Fitting a nanobody to a ribonuclease P protein

The surface this nanobody covers is made of a helix bearing both acidic and nonpolar side chains, a neighbouring loop, and part of the chain's tail. It belongs to our target, the ribonuclease P protein component from Phycisphaerae.

Target sequence: MRVRNAPGFRAAYDAGVSVRTGPLVVYACPAPPGVVDGPRLGLSVPRRVGNAVRRNRVKRRLREAFRLERPDLPRGYDLVVNVRPHVPLTVPEYRQRLMRAAETLDQRWTKRLRAREPDEPSEPDGRPGR

Starting nanobody: QVQLQESGGGLVQAGGSLTLSCAVSGLRFSIKAMGWFRQAPGKEREFVAAINNIFGSTYYTDSVKGRFTISRDNAKNTVFLQMNSLKPEDTAVYYCAASNSVYFGGVYSESAYNYWGQGTQVTVSS

Co-folded model of the target and the binder:
């Protein structure tokens, strides 16, 4: 489950909610209306992280970490991970960092949504209310 | 592992009342919405009621409006369905559902919920 197109990445970036956990900067943005099969993962592993072999190792391990944790992650927003230079971590270490970030992001988004209490009742279905 | 446990079902005379409850355990992320669905014999499961835990908004299918009230405990891991003026047509297995997600779609679809209980039987006799 991957966020692959530029609009998906830009939406997560533009939302501005991020958590740094070691070498990872994790962004969350609510998924587009009607998308309920999430979460999806986008990765940005820039060249400064290392050569192609190192970058591919990081990508592979992060994707595996995400796959293993996905059943327990909240659906309804996508995760975008921007990777900073580091010595590649193990899959368990990436799992731990992803989940710590996800917990913090979930708390922040929930708090942010509460602060934006609706001005008037929304229709119950199909309509973006926030 | 997240688990939902319904209770409060049973047999009741038409015009009577029942209160269903649903407790959620094993949470890792907060529950953003909770709801009730029901399945009558020979029919597809249908939406009954939901509560959005972020805003407190409540939602009901038309056939139960004014008779059923969904609420939650201040501890926020338990939801209740107060069912008044029960009719034989309300006879069904009632399922609790919960979502750990922020949704923009709505609370009426089964796909909005990622956790489900085993169901509790409600039988309304004439």
């Amino acid at each position: 489950m991957r966020v692959r197109n530029a609009p998906g990445f830009r939406a997560a970036y533009d939302a501005g909610v991020s958590v740094r956990t070691g070498p990872l900067v994790v962004y969350a943005c609510p998924a587009p209306p009607g998308v309920v099969d999430g979460p999806r993962l986008g990765l940005s592993v820039p060249r400064r992280v290392g050569n192609a072999v190192r970058r591919n190792r990081v990508k592979r391990r992060l994707r595996e970490a995400f796959r293993l944790e996905r059943p327990d992650l909240p659906r309804g927003y996508d995760l975008v991970v921007n990777v900073r230079p580091h010595v590649p971590l193990t899959v368990p270490e990436y799992r731990q960092r992803l989940m710590r970030a996800a917990e913090t992001l979930d708390q922040r988004w929930t708090k942010r949504l509460r602060a934006r209490e609706p001005d008037e009742p929304s229709e119950p279905d199909g309509r973006p209310g926030r | 592992q997240v688990q939902l446990q319904e209770s409060g079902g049973g047999l009741v005379q038409a015009g009577g009342s029942l209160t269903l409850s649903c407790a959620v355990s094993g949470l890792r992320f907060s529950i953003k919405a909770m709801g009730w669905f029901r399945q009558a014999p020979g029919k597809e499961r249908e939406f009954v009621a939901a509560i959005n835990n972020i805003f407190g908004s409540t939602y009901y299918t038309d056939s139960v409006k004014g008779r059923f009230t969904i609420s939650r405990d201040n501890a926020k891991n338990t939801v209740f369905l107060q069912m008044n003026s029960l009719k034989p047509e309300d006879t069904a297995v009632y399922y609790c559902a919960a979502s750990n997600s922020v949704y923009f779609g709505g609370v009426y679809s089964e796909s909005a919920y990622n956790y489900w209980g085993q169901g509790t039987q409600v039988t309304v006799s004439s």

Nothing here is measured in a lab: every structure is predicted, and every effect is judged from the computed interface. Residues are numbered sequentially along each chain, without an antibody numbering scheme. Each step makes replacements in the working design, the best binder so far, and they carry forward only if they improve it.

1. Q: Do K32->G and I54->L make this a better binder in the prediction? A: No, a far worse one. In the starting binder, K32 in CDR1 forms a salt bridge with target D106, while I54 in CDR2 rests against target L113 and R114. The variant cannot be placed reliably. Glycine removes the positive charge and leucine reshapes a nonpolar contact, so either could be responsible.

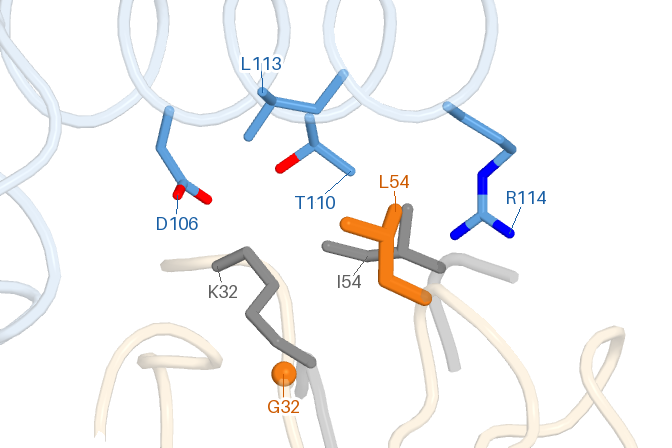
I54->L and K32->G near target D106, T110, L113 and R114, with old side chains gray, new ones orange and target residues blue. Only one of the repeated predictions is pictured each time, with dashes for its possible hydrogen bonds; a bond that most other predictions lack is treated as absent in the text.

2. Q: In a word or two, what is the predicted binding consequence of R28->Q, F55->W and Y59->S? A: Decline. Binder R28 lies against target M99 and pairs with E103, binder F55 touches target L113, E117 and P118, and binder Y59 has no consistent partner. The variant's placement is uncertain. Glutamine cannot keep the salt bridge, a plausible cost, though the other replacements may contribute.

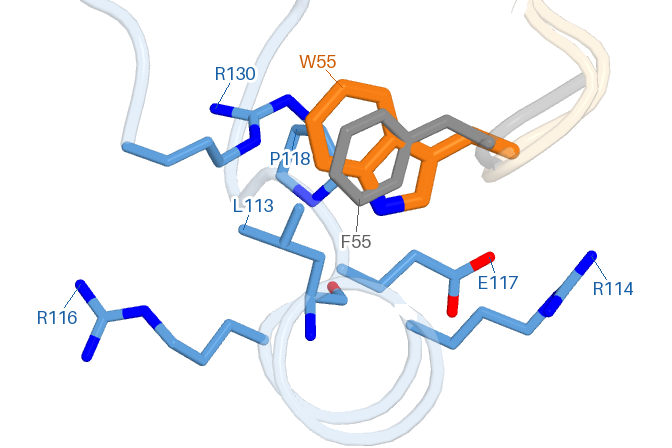
F55->W, overlaid on the earlier design's pose, near target L113, R114, E117 and P118.

3. Q: Would you call S30->I with V102->Y a gain or a loss for modelled binding? A: Seemingly a large gain. Binder S30 only grazes the helix, whereas I30 lies against target Q107 and T110 and hydrogen-bonds through its backbone to target D106. In CDR3, V102 touches just target L113. Y102 also reaches target Y77, W109 and T110, hydrogen-bonds to D106 and T110, and pairs backbone to backbone with R75. Both larger side chains probably fill the interface better, and both enter the working design.

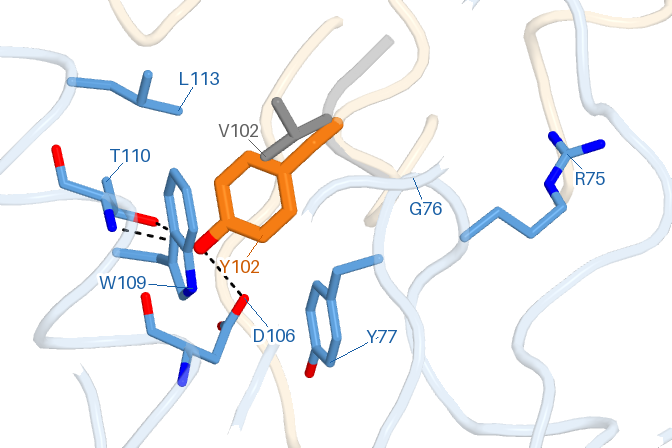
V102->Y among target R75, Y77, D106, W109, T110 and L113.

4. Q: Is the variant with I30->Y, N100->W and Y102->V expected to bind better or worse than the working design? A: Far worse. No dependable arrangement emerges. Valine at binder position 102 presumably surrenders the ring's broad contacts. The bulky newcomers may also crowd the places where binder I30 meets the helix and binder N100 meets target P74.

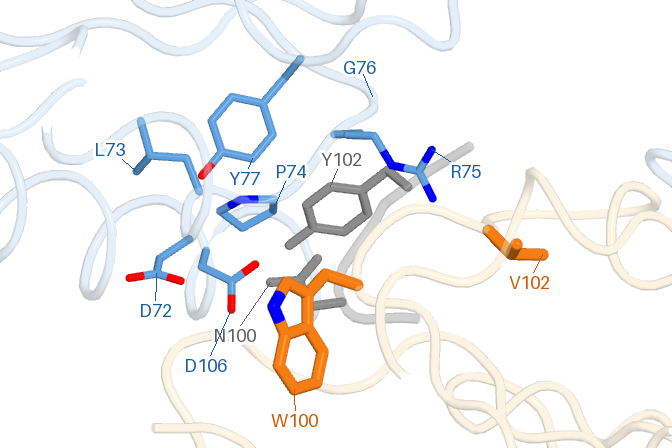
Y102->V and N100->W, overlaid on the earlier design's pose, near target P74, R75, Y77 and D106.

5. Q: Do F55->Y, S101->N and Y102->F make a better binder in the model? A: Yes, they do. Binder F102 gives up tyrosine's hydrogen bonds to the helix but keeps the backbone bond to target R75 and sits against Y77, D106, W109 and L113, suggesting that the ring matters more than the hydroxyl. Binder N101, like serine, bonds to the target R75 backbone. Binder position 55 trades contact with target P118 for a light brush with L113 and R114. All three carry forward, with the credit unresolved.

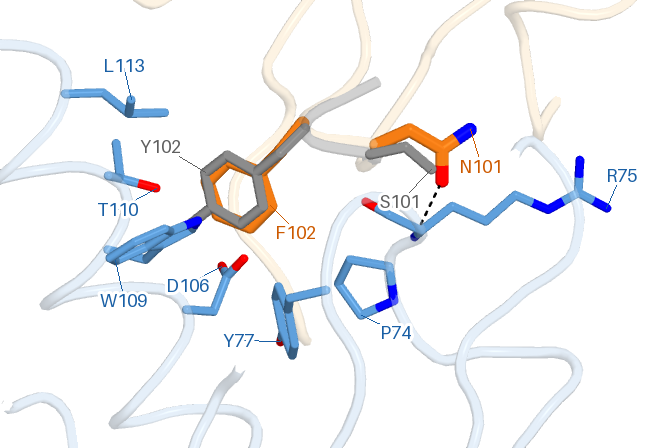
Y102->F and S101->N beside target R75, Y77, D106, W109 and L113.

6. Q: Briefly, what is the computed consequence for binding of F29->I with N53->D? A: Steep decline. Binder F29 spans loop and helix, touching target L73, P74, M99, A102, E103 and D106; isoleucine retains only P74 and M99. Binder D53 loses the backbone hydrogen bond that N53 makes to target R114, and binder N101 loses its bond to target R75. The smaller side chain at 29 may underfill its site, although it is not tested alone.

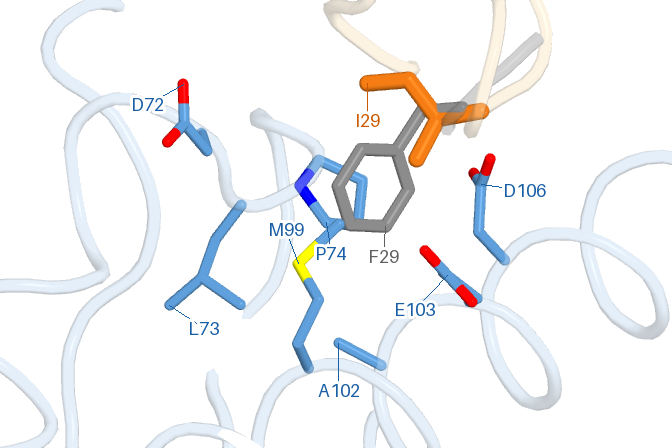
F29->I against target L73, P74, M99, A102, E103 and D106.

7. Q: In your view, is R28->Y with N101->E a gain or a loss for predicted binding? A: Seemingly a heavy loss. The model finds no convincing placement. Tyrosine cannot reproduce the salt bridge from binder R28 to target E103. Glutamate might look like a partner for target R75, but binder N101 bonds to that residue's backbone, and glutamate lacks asparagine's side-chain donor. Either change could hurt.

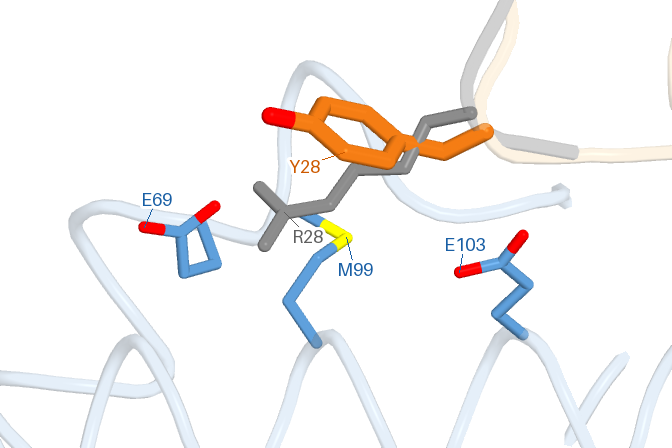
R28->Y near target E69, M99 and E103.

8. Q: With N101->F and V107->Y, is binding predicted to be better or worse than in the working design? A: Worse. Binder F101 still leans on target R75 but cannot hydrogen-bond through its side chain. The nanobody shifts, binder F102 loses its backbone bond to R75, and binder I54 leaves target L113. Neither residue at binder position 107 holds a steady contact, so suspicion falls mainly on 101.

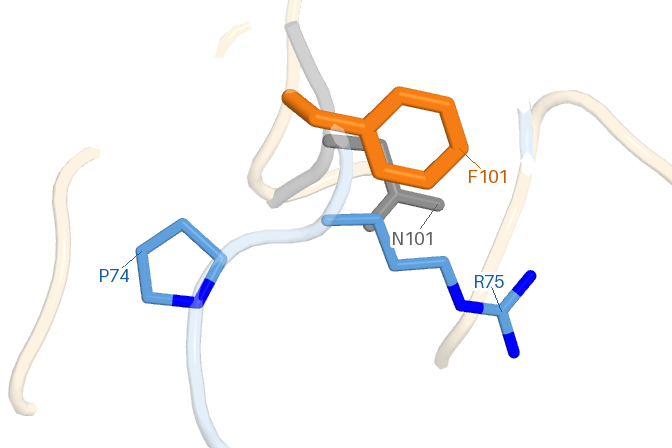
N101->F beside target P74 and R75.

9. Q: Do I30->S and N101->S give a better binder, as computed? A: No, a much worse one. Binder S30 hydrogen-bonds to target D106 but lacks isoleucine's packing against Q107 and T110, and binder I54 slips off target L113. Binder S101 keeps the same kinds of contact with target R75 as asparagine. Lost nonpolar contact at position 30 therefore looks the likelier cause.

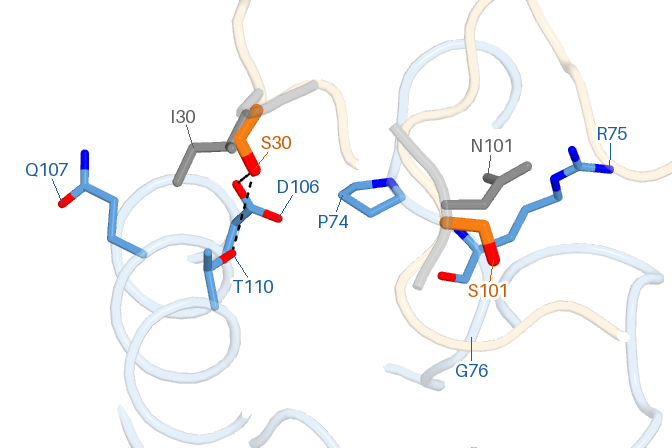
I30->S and N101->S near target R75, D106, Q107 and T110.

10. Q: In a word or two, what do F29->K, F102->Y and Y108->K mean for modelled binding? A: Sharp decline. There is no trustworthy structure to inspect. Binder Y108 only skims the target's tail, and tyrosine at binder position 102 is accommodated in step 3. The leading suspect is lysine at 29, which brings a charged, flexible chain to the largely nonpolar seat of binder F29.

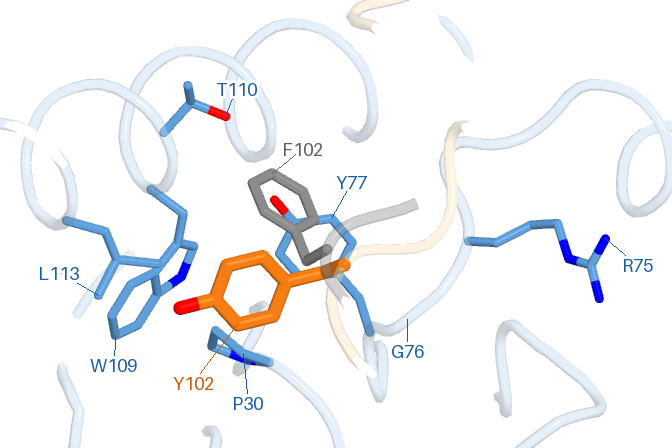
F102->Y among target R75, Y77, W109, T110 and L113.

11. Q: Would you judge I30->T with N101->S a gain or a loss for predicted binding? A: Seemingly a loss. Binder T30 hydrogen-bonds to target D106 without isoleucine's packing on Q107 and T110, while binder S101 again holds target R75. This variant differs from that of step 9 only at position 30 and suffers less, perhaps because threonine's methyl group restores a little of isoleucine's bulk.

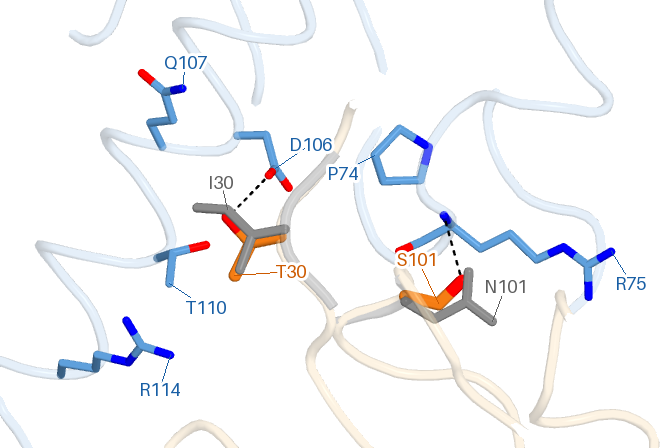
I30->T and N101->S near target R75, D106, Q107 and T110.

12. Q: Is Y108->K alone expected to bind better or worse than the working design? A: Neither; about the same. Binder Y108 brushes target E123, P124, D125 and P128, while lysine settles against D125. This contact with the tail appears to count for little, which points to the other replacements in step 10. The working design keeps tyrosine.

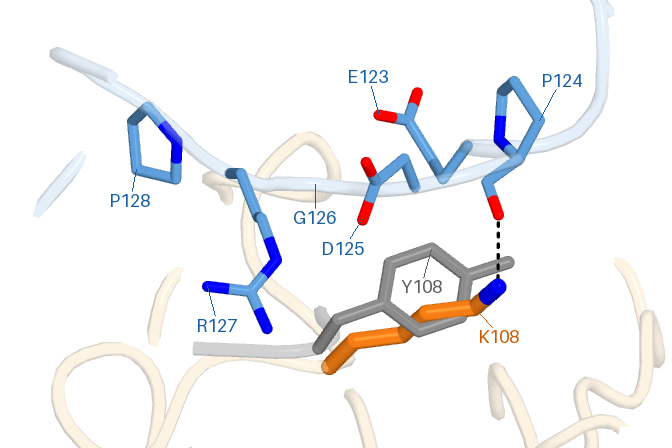
Y108->K beside target E123, P124, D125 and P128.

13. Q: Do I54->T and Y115->L improve the binder in the prediction? A: No, they make it far worse. Binder T54 still touches target R114 and adds a backbone hydrogen bond to it, but loses isoleucine's contact with target L113. Binder L115 gives up tyrosine's faint touch on target D72. The lost nonpolar contact may matter, though position 115 could also help support CDR3.

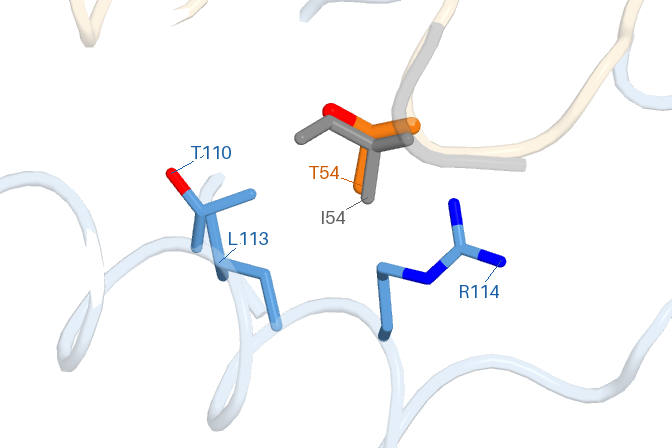
I54->T near target T110, L113 and R114.

14. Q: Briefly, what is the computed binding consequence of R28->V? A: Severe decline. Valine has neither the reach of binder R28 along target M99 and E103 nor the charge to pair with E103, and the variant finds no reliable position. This single replacement isolates the arginine's importance and suggests that its removal contributes in steps 2 and 7.

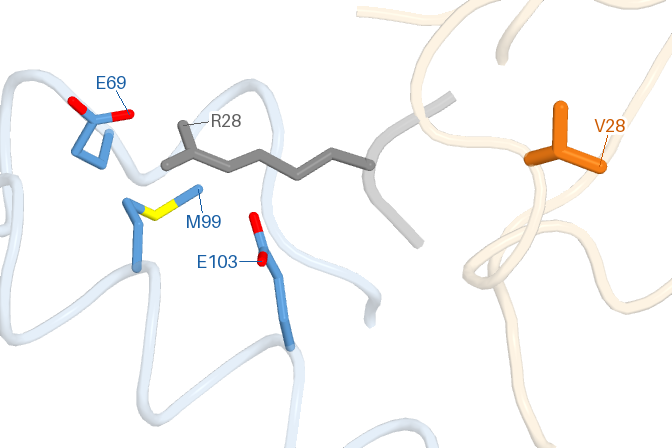
R28->V, overlaid on the earlier design's pose, near target E69, M99 and E103.

15. Q: Is N101->T, would you say, a gain or a loss for modelled binding? A: Seemingly a loss. Binder T101 stays against target R75 but loses the hydrogen bond to its backbone. Asparagine and serine both make that bond, so threonine's branching may hold its hydroxyl at an unsuitable angle.

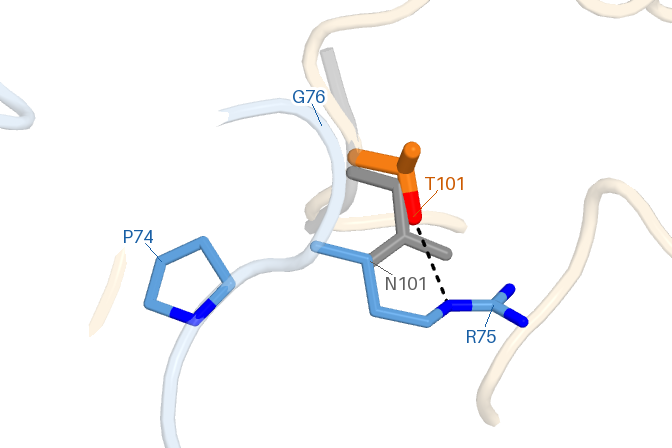
N101->T beside target P74, R75 and G76.

16. Q: Is the N53->A variant predicted to bind better or worse than the working design? A: Neither; it is about level. The backbone hydrogen bond from binder N53 to target R114 disappears at no evident cost. Its loss is thus unlikely to explain step 6, leaving F29->I or aspartate's charge as candidates. N53 stays.

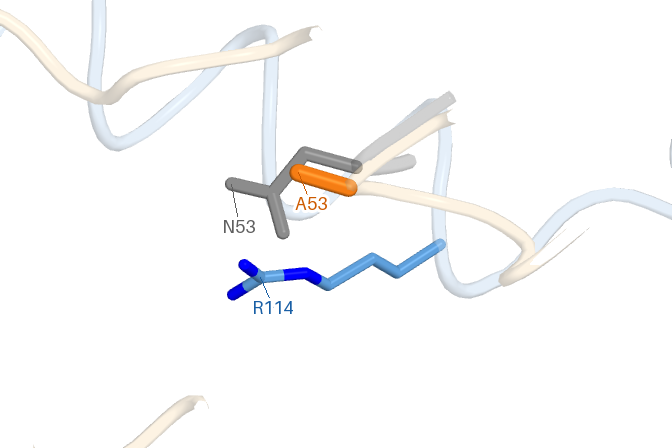
N53->A near target R114.

17. Q: Does N100->I make this a better binder in the model? A: Yes, it does. Both residues at binder position 100 rest on target P74, so the contacts alone do not explain the gain. A nonpolar side chain may simply suit the proline ring better than an amide does. I100 joins the working design.

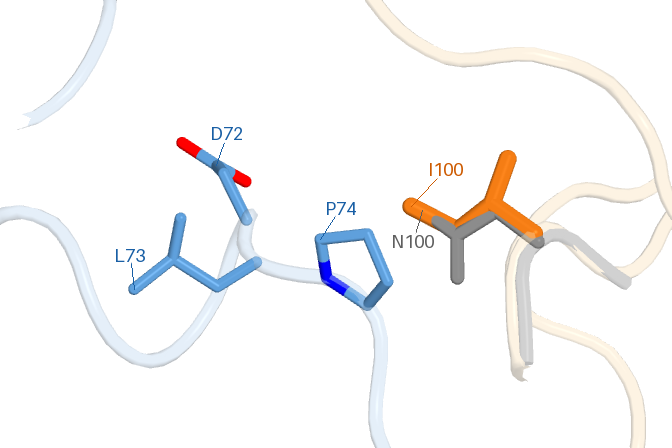
N100->I beside target D72, L73 and P74.

The best design overall is that of step 17, carrying S30->I, F55->Y, N100->I, S101->N and V102->F. It is predicted to be a far better binder than the starting nanobody, and its interface is modelled with confidence.

Final sequence: QVQLQESGGGLVQAGGSLTLSCAVSGLRFIIKAMGWFRQAPGKEREFVAAINNIYGSTYYTDSVKGRFTISRDNAKNTVFLQMNSLKPEDTAVYYCAASINFYFGGVYSESAYNYWGQGTQVTVSS

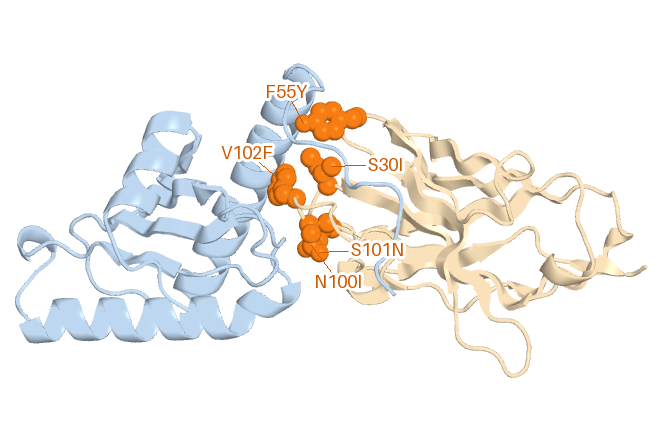
The whole final complex, with the target pale blue, the binder pale orange and side chains that differ from the start as orange spheres.

What does this target want from a binder? In CDR1, the predictions favor arginine at 28 to pair with target E103, phenylalanine at 29 to span loop and helix, and isoleucine at 30 against target Q107 and T110. The favored design also keeps binder K32 paired with target D106 and, in CDR2, I54 on target L113 and R114, though neither is tested alone.

In CDR3, they favor isoleucine at 100 on target P74, a compact hydrogen-bonding residue such as asparagine at 101 for the target R75 backbone, and an aromatic ring at 102 among target Y77, W109 and L113. Binder positions 53 and 108 appear more forgiving, accepting alanine and lysine respectively.

The predictions argue against removing the binder's salt bridges or putting a residue at 101 that misses the backbone bond. On the less direct evidence of combined replacements, they also discourage giving up the rings at binder positions 29 and 102, or trading the isoleucines at 30 and 54 for small polar residues, even when the trade adds a hydrogen bond.